Nanobody replacements against a Planctomycetia core-binding domain protein

The target is a core-binding (CB) domain-containing protein from Planctomycetia, possibly a single domain of it: MLAESPVHHSSVSDQLDLEILLGMYLQLLRRKGHKRTTLRHRSEQIMIFIHWAAGHSVTGSDQIDAVTLADFRTHLGNKTDRAGYRWNPTMQRRTLNCVSNWLSWMLQDEWLPGTATDALKALR

The starting binder is a nanobody, with both chains numbered sequentially: QVQLVESGGGLVQAGGSLRLSCTASGYTSSIFDSAWYRQAPGKERELVAAIIIFPITDYADSVKGRFTISRDNTKNTVSLQMDSLKPEDTAVYYCNAKTVDGDPPGRESFWGQGTQVTVSS

Here is the predicted structure of the unmutated complex.
Amino acid sequence: MLAESPVHHSSVSDQLDLEILLGMYLQLLRRKGHKRTTLRHRSEQIMIFIHWAAGHSVTGSDQIDAVTLADFRTHLGNKTDRAGYRWNPTMQRRTLNCVSNWLSWMLQDEWLPGTATDALKALR
Amino acid sequence: QVQLVESGGGLVQAGGSLRLSCTASGYTSSIFDSAWYRQAPGKERELVAAIIIFPITDYADSVKGRFTISRDNTKNTVSLQMDSLKPEDTAVYYCNAKTVDGDPPGRESFWGQGTQVTVSS
Repeated sequence: MLAESPVHHSSVSDQLDLEILLGMYLQLLRRKGHKRTTLRHRSEQIMIFIHWAAGHSVTGSDQIDAVTLADFRTHLGNKTDRAGYRWNPTMQRRTLNCVSNWLSWMLQDEWLPGTATDALKALR
Repeated sequence: QVQLVESGGGLVQAGGSLRLSCTASGYTSSIFDSAWYRQAPGKERELVAAIIIFPITDYADSVKGRFTISRDNTKNTVSLQMDSLKPEDTAVYYCNAKTVDGDPPGRESFWGQGTQVTVSS
């Protein structure tokens, strides 16, 4: 019996891959009337997190916690451009805002547990 | 760090079809956005079609309903199916990919060498 309501299984069957969740989020933004350039910009910024997270073995929504998000903020603060200078603070803030908005959507739609509310503060 | 190779260009009569293919190699796991651009003589390069993140696609108004972009992740290949071709589609077509390793991230892109598409009347 696999009714759509209860899940009797490990969290592996309940979690979604972060790239899939980004796709769902961008489809929502498109339905709300956001232009293609906005969708591309959001994708660029959020993929920075997704790719970094995968390198730290975080690929599913249930693996995101406050330590992960604090480490990501530190990563962005240490990021350098091609010339070796620290990544522009405006770019850092744009990335953090895009990731934060996406994760807030995930929290609202229950792809993140309610306990993740405090974890999102690490991105401020 | 990513190399892109286009194929499938050529000469075709108006109303005909072509399928362009772009195969990526190198650090392909960092690719998140793929696109086709084109440039006709004397004109600026313009976006033709993009996969923003699978399955979300976007098309220039001039090609909607005639062109279809697709991606095969197992072959690291992005294709552009071009139907109902017009002389106005004549251009050099370029494959483009964006990586998260760019500078700034998401703005670093890699380009293929281009493939000529010529549509005769």

Every structure described here, and every gain or loss, is a computational estimate rather than a measurement.

What happens when the binder receives S30A, F32W and I52W together? The combination is expected to reduce affinity, and the complex can no longer be modelled reliably. In CDR1, S30 has no lasting contact, while F32 rests against target E44 and M47. In CDR2, I52 lies against target L39 and R40. Tryptophan may be too bulky at either contact, but no single replacement can be blamed. The starting design remains the parent sequence, on which the next trial builds.

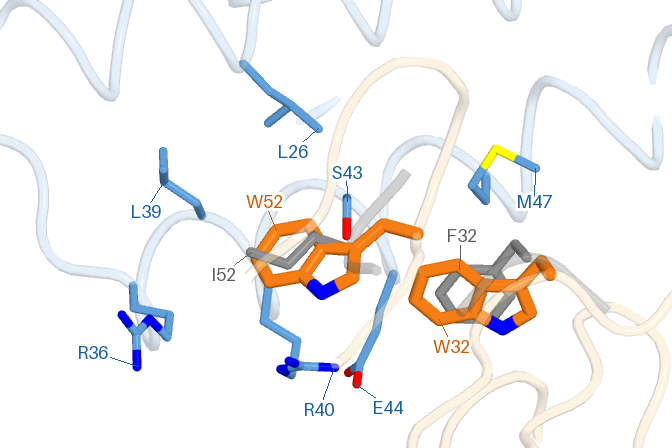
Binder replacements I52W and F32W near target L39, R40, E44 and M47, with old side chains gray, new ones orange and target residues blue. The close-ups each come from a single predicted structure, whose polar contacts are dashed; the text counts only contacts that most of the models share.

What does I56E do in CDR2? It is predicted to be severely damaging and is dropped. Binder I56 sits against target L26 and Q27, whereas the glutamate variant has no dependable placement. A charge next to the leucine is probably a poor substitute for hydrocarbon.

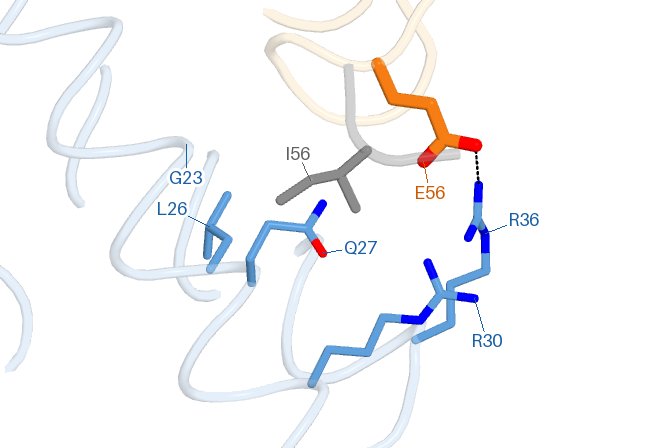
Binder replacement I56E beside target L26, Q27 and R30.

How does P104D fare in CDR3? It ranks higher and enters the parent sequence. The proline only grazes target W87 and M91, and the aspartate only grazes M91. These faint contacts do not explain the gain.

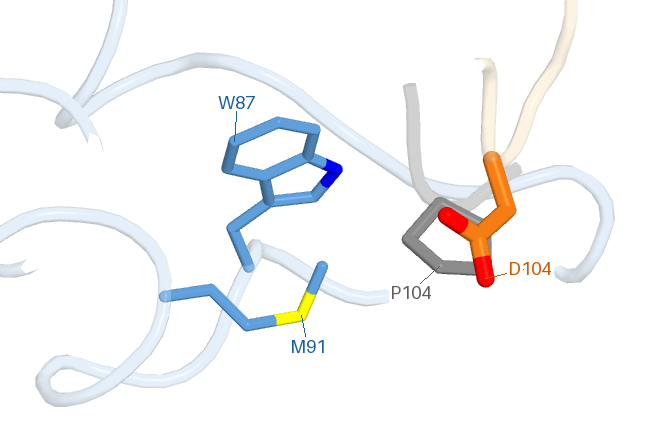
Binder replacement P104D with target W87 and M91.

What about D103R, one position earlier? This charge reversal is computed to be unfavorable, so the aspartate stays. Binder D103 lies against target D81 and R82 and hydrogen-bonds to the R82 backbone. Arginine still meets both residues but trades that bond for a backbone hydrogen bond with target W87. Among other shifts, binder D33 stops packing against target R40. The cause of the loss is unclear.

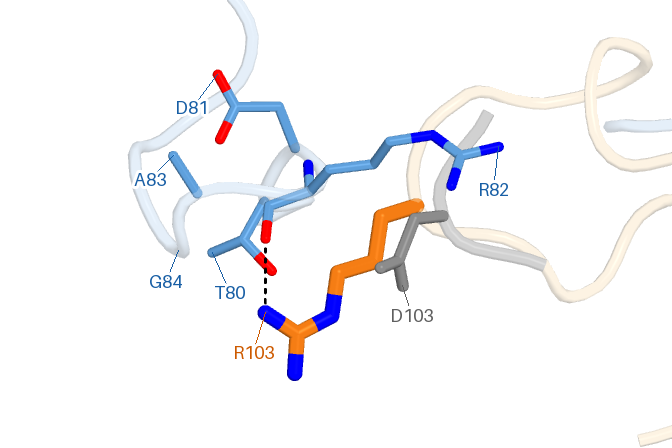
Binder replacement D103R near target T80, D81 and R82.

What is the effect of I53A in CDR2? It is expected to reduce affinity sharply and is discarded. Binder I53 presses against E19 and L22 on a target helix, and with alanine no convincing complex emerges. A methyl group is probably too short to cover this surface.

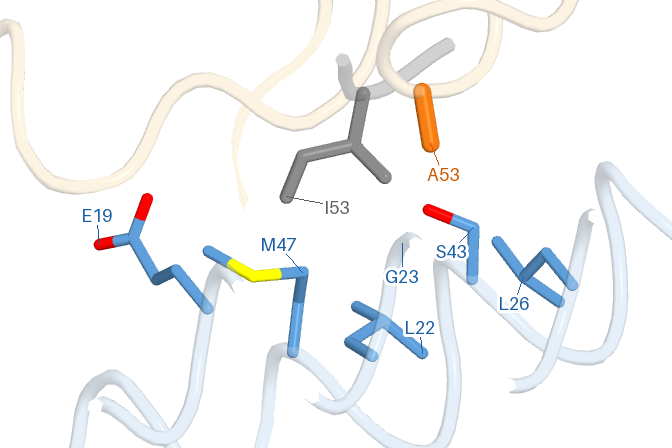
Binder replacement I53A facing target E19, L22, G23 and L26.

How do I52V, I56V and V100A perform as a set? They rank far lower, and none is kept. Binder I52 reaches target R36, L39 and R40, but valine reaches only R40. V56 preserves the contacts with target L26 and Q27. In CDR3, V100 rests on target M47 and H51, whereas alanine offers only a backbone hydrogen bond with H51. Lost packing at binder positions 52 and 100 is a plausible cause, though their shares cannot be separated.

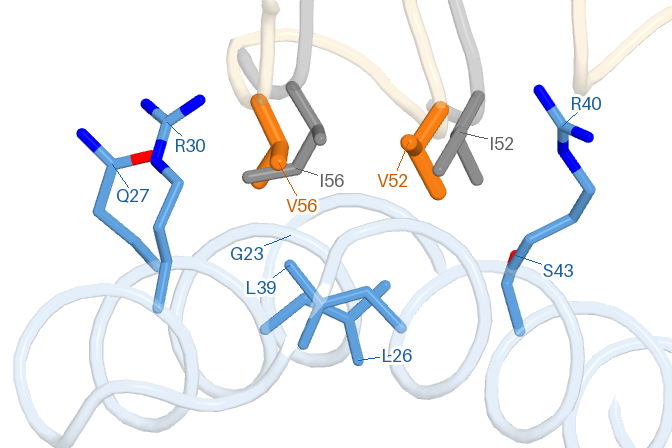
Binder replacements I56V and I52V near target L26, Q27, L39 and R40.

What follows from K98E in CDR3? The variant is greatly inferior by the score and is set aside. Binder K98 forms a salt bridge with target E44 while sitting near the like-charged R40. Glutamate might suit R40, but it would repel E44, and the model finds no reliable arrangement. The pairing with E44 appears to matter more.

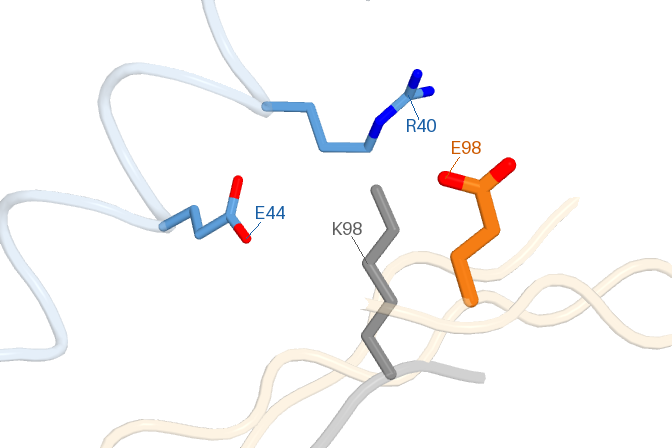
Binder replacement K98E with target R40 and E44.

How does F32T compare with the parent sequence? It ranks lower, so phenylalanine remains. The ring lies against target E44 and M47, which the smaller threonine only brushes. Binder V100 also loses M47, and framework R71 loses its salt bridge to target E19, although binder N73 gains a hydrogen bond there. The broad ring seems to help seat the neighboring loops.

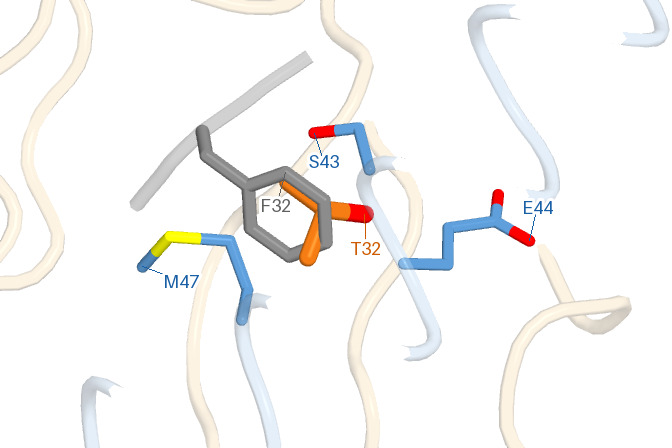
Binder replacement F32T opposite target S43, E44 and M47.

What does V100P bring to CDR3? It is predicted to be advantageous and is carried forward alongside P104D. Proline keeps valine's contacts with target M47 and H51, and binder F32 now also reaches target S43. Proline restricts the backbone, so it may steady the loop while still supplying a nonpolar surface.

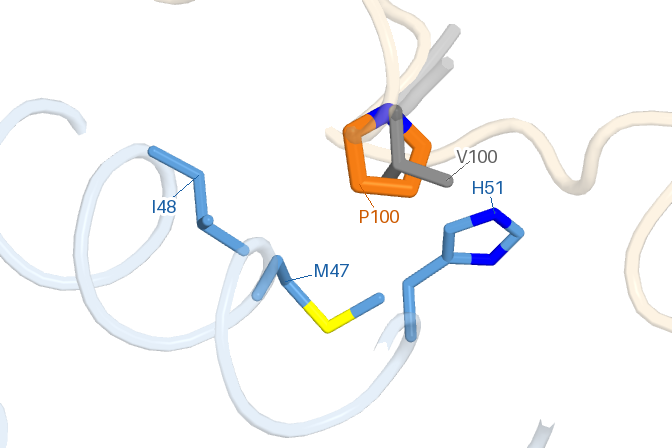
Binder replacement V100P near target M47, I48 and H51.

What does I56E do in this updated parent sequence? It is computed to be strongly unfavorable again and is rejected. Isoleucine still lies against target L26 and Q27, and glutamate again leaves the binder's placement uncertain. The repeat supports a preference for a nonpolar side chain here.

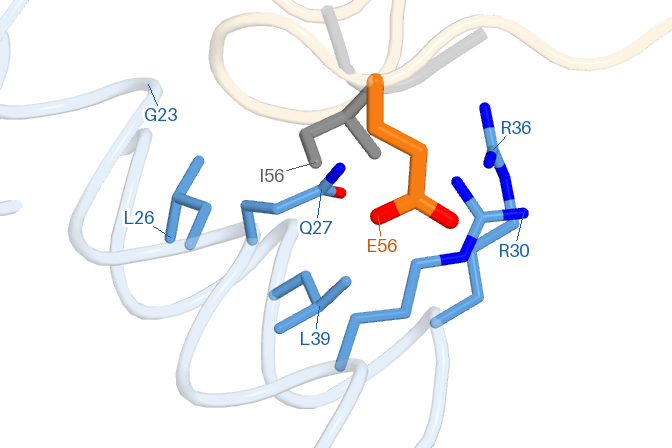
Binder replacement I56E, with the variant laid onto the earlier design's pose, near target L26, Q27 and R30.

What comes of I52R? A large drop in affinity is expected, and the parent sequence stands. Binder I52 fits against target R36, L39 and R40, while the arginine variant gives no trustworthy complex. Another positive charge among those arginines would probably be repelled.

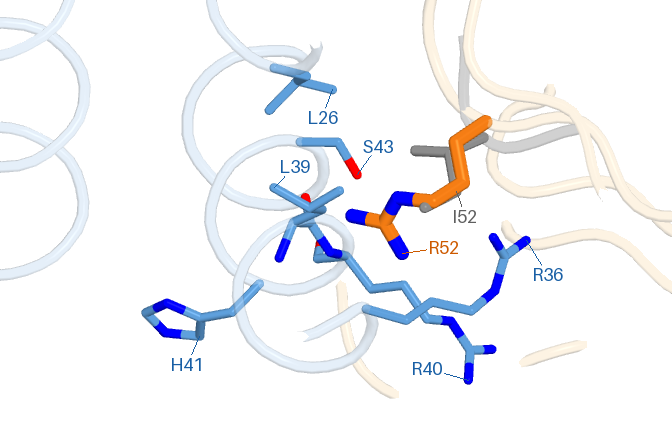
Binder replacement I52R, with the variant laid onto the earlier design's pose, near target R36, L39 and R40.

How does the combination of I53T, F54Y and P100G fare? It is predicted to be highly damaging and is not retained. Binder I53 lightly touches target E19, L22, G23, L26 and M47 in this parent sequence, and threonine keeps only faint contact with G23 and L26. Binder position 54 skims G23 with either ring. Glycine gives up proline's packing on target M47 and H51, merely brushing R82. The binder shifts, and its F32 leaves target S43 and E44. Less nonpolar surface and a looser loop could both contribute.

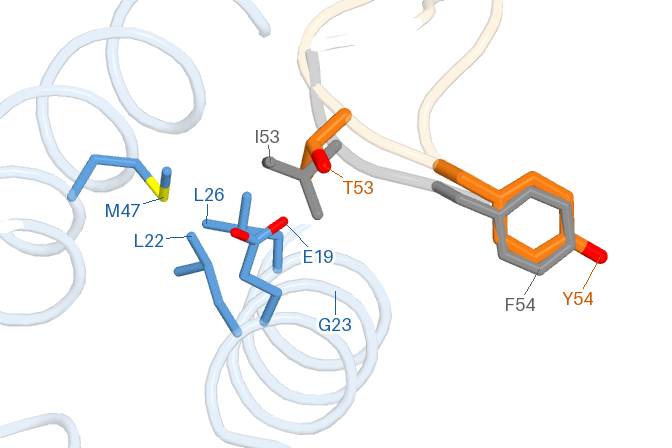
Binder replacements I53T and F54Y near target E19, L22, G23 and L26.

And what of I52A? It ranks much lower and is discarded. Alanine removes most of the side chain that meets target R36, L39 and R40, and no dependable complex is predicted. Since it adds no charge, this result suggests that the isoleucine's packing matters in itself.

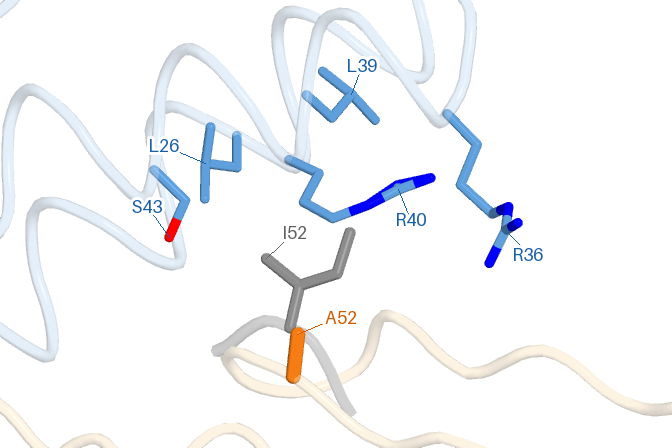
Binder replacement I52A facing target R36, L39 and R40.

What happens with P105H in CDR3? The variant is inferior by the score, so proline stays. Binder P105 rests on target I48, whereas histidine makes no lasting contact. The binder moves, losing the contact of its F32 with target S43 and the salt bridge from its R71 to target E19, while its D33 pairs with target R36. Proline may supply both a compact contact and a useful loop shape.

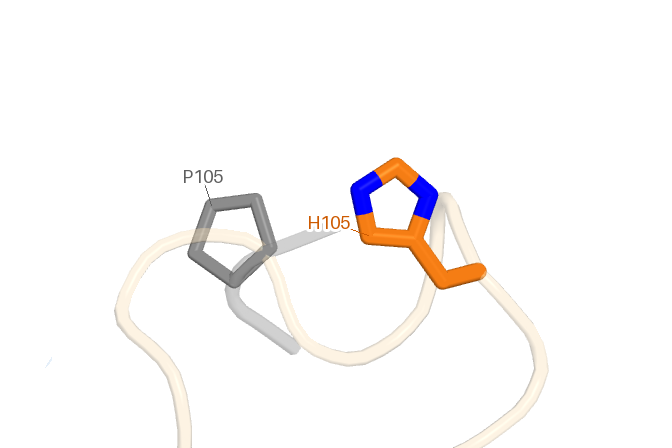
Binder replacement P105H, with the old binder laid onto the new pose and no target residue close enough to draw.

How do I56V, G102L and D103R work together? They are expected to enhance affinity, and all join the parent sequence. V56 maintains the contacts with target L26 and Q27. Binder G102 has no persistent contact, but leucine settles against target E44 and I48 and makes a backbone hydrogen bond with K79. R103 stays against target D81 and R82, exchanging aspartate's salt bridge and hydrogen bond with R82 for a backbone hydrogen bond with W87, despite the like charge of R82. Binder I53 also packs more firmly on target E19, G23 and L26, while I52 loses target L39. The leucine is a tempting explanation, especially as D103R alone ranked lower earlier, but this trial does not isolate it.

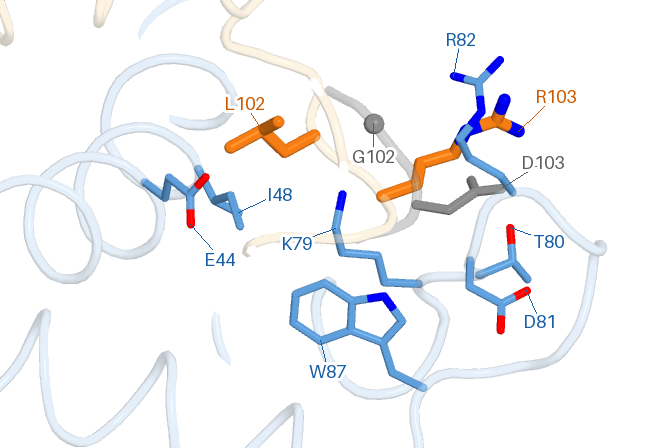
Binder replacements D103R and G102L near target E44, I48, K79, D81, R82 and W87.

What does L102Y do? It is computed to be unfavorable, and leucine is retained. Tyrosine keeps the contacts with target E44, I48 and K79 and adds a hydrogen bond to the E44 backbone. However, binder I53 loses its packing on target G23 and L26, and binder P105 trades target E44 for M91. The larger ring may gain its bond at the expense of the fit elsewhere.

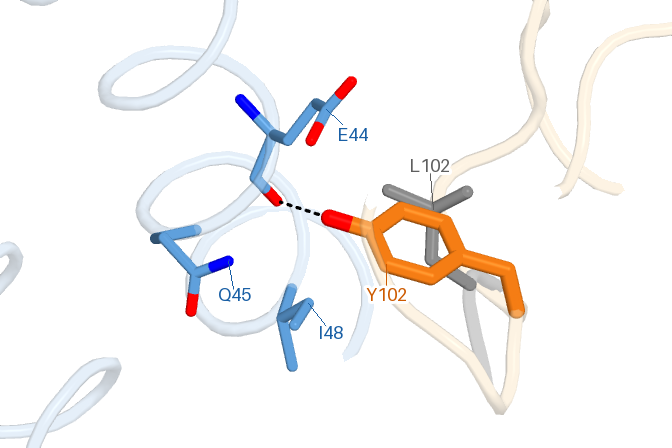
Binder replacement L102Y beside target E44, Q45 and I48.

Which design ranks highest overall? It carries I56V, V100P, G102L, D103R and P104D, ranks far above the start, and has a confidently predicted interface: QVQLVESGGGLVQAGGSLRLSCTASGYTSSIFDSAWYRQAPGKERELVAAIIIFPVTDYADSVKGRFTISRDNTKNTVSLQMDSLKPEDTAVYYCNAKTPDLRDPGRESFWGQGTQVTVSS

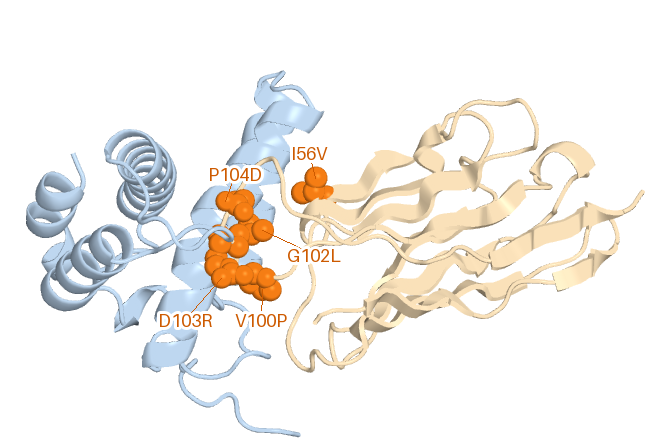
The whole final complex, with the target pale blue, the binder pale orange and side chains that differ from the start as orange spheres.

What does this target want from a binder? The predictions favor nonpolar side chains of suitable size along its helices. In CDR2, that means isoleucine at 52 against target R40, isoleucine at 53 against L22, L26 and M47, and isoleucine or valine at 56 against L26 and Q27. In CDR1, they favor the F32 ring over target E44 and M47. In CDR3, they favor proline at 100 against target M47 and H51, leucine over tyrosine at 102 beside I48, and proline at 105.

Among charged positions, the predictions favor a positive binder K98 opposite target E44, and aspartate over proline at 104, which ends up beside target R82. Binder R103 is supported only together with V56 and L102. The final model also pairs binder D33, D58, R71 and E108 with target R40, R36, E19 and R82, respectively, though no trial tests those positions. The predictions argue against shrinking binder positions 32, 52 or 53, placing arginine at 52 or histidine at 105, and putting glutamate at 56 or 98.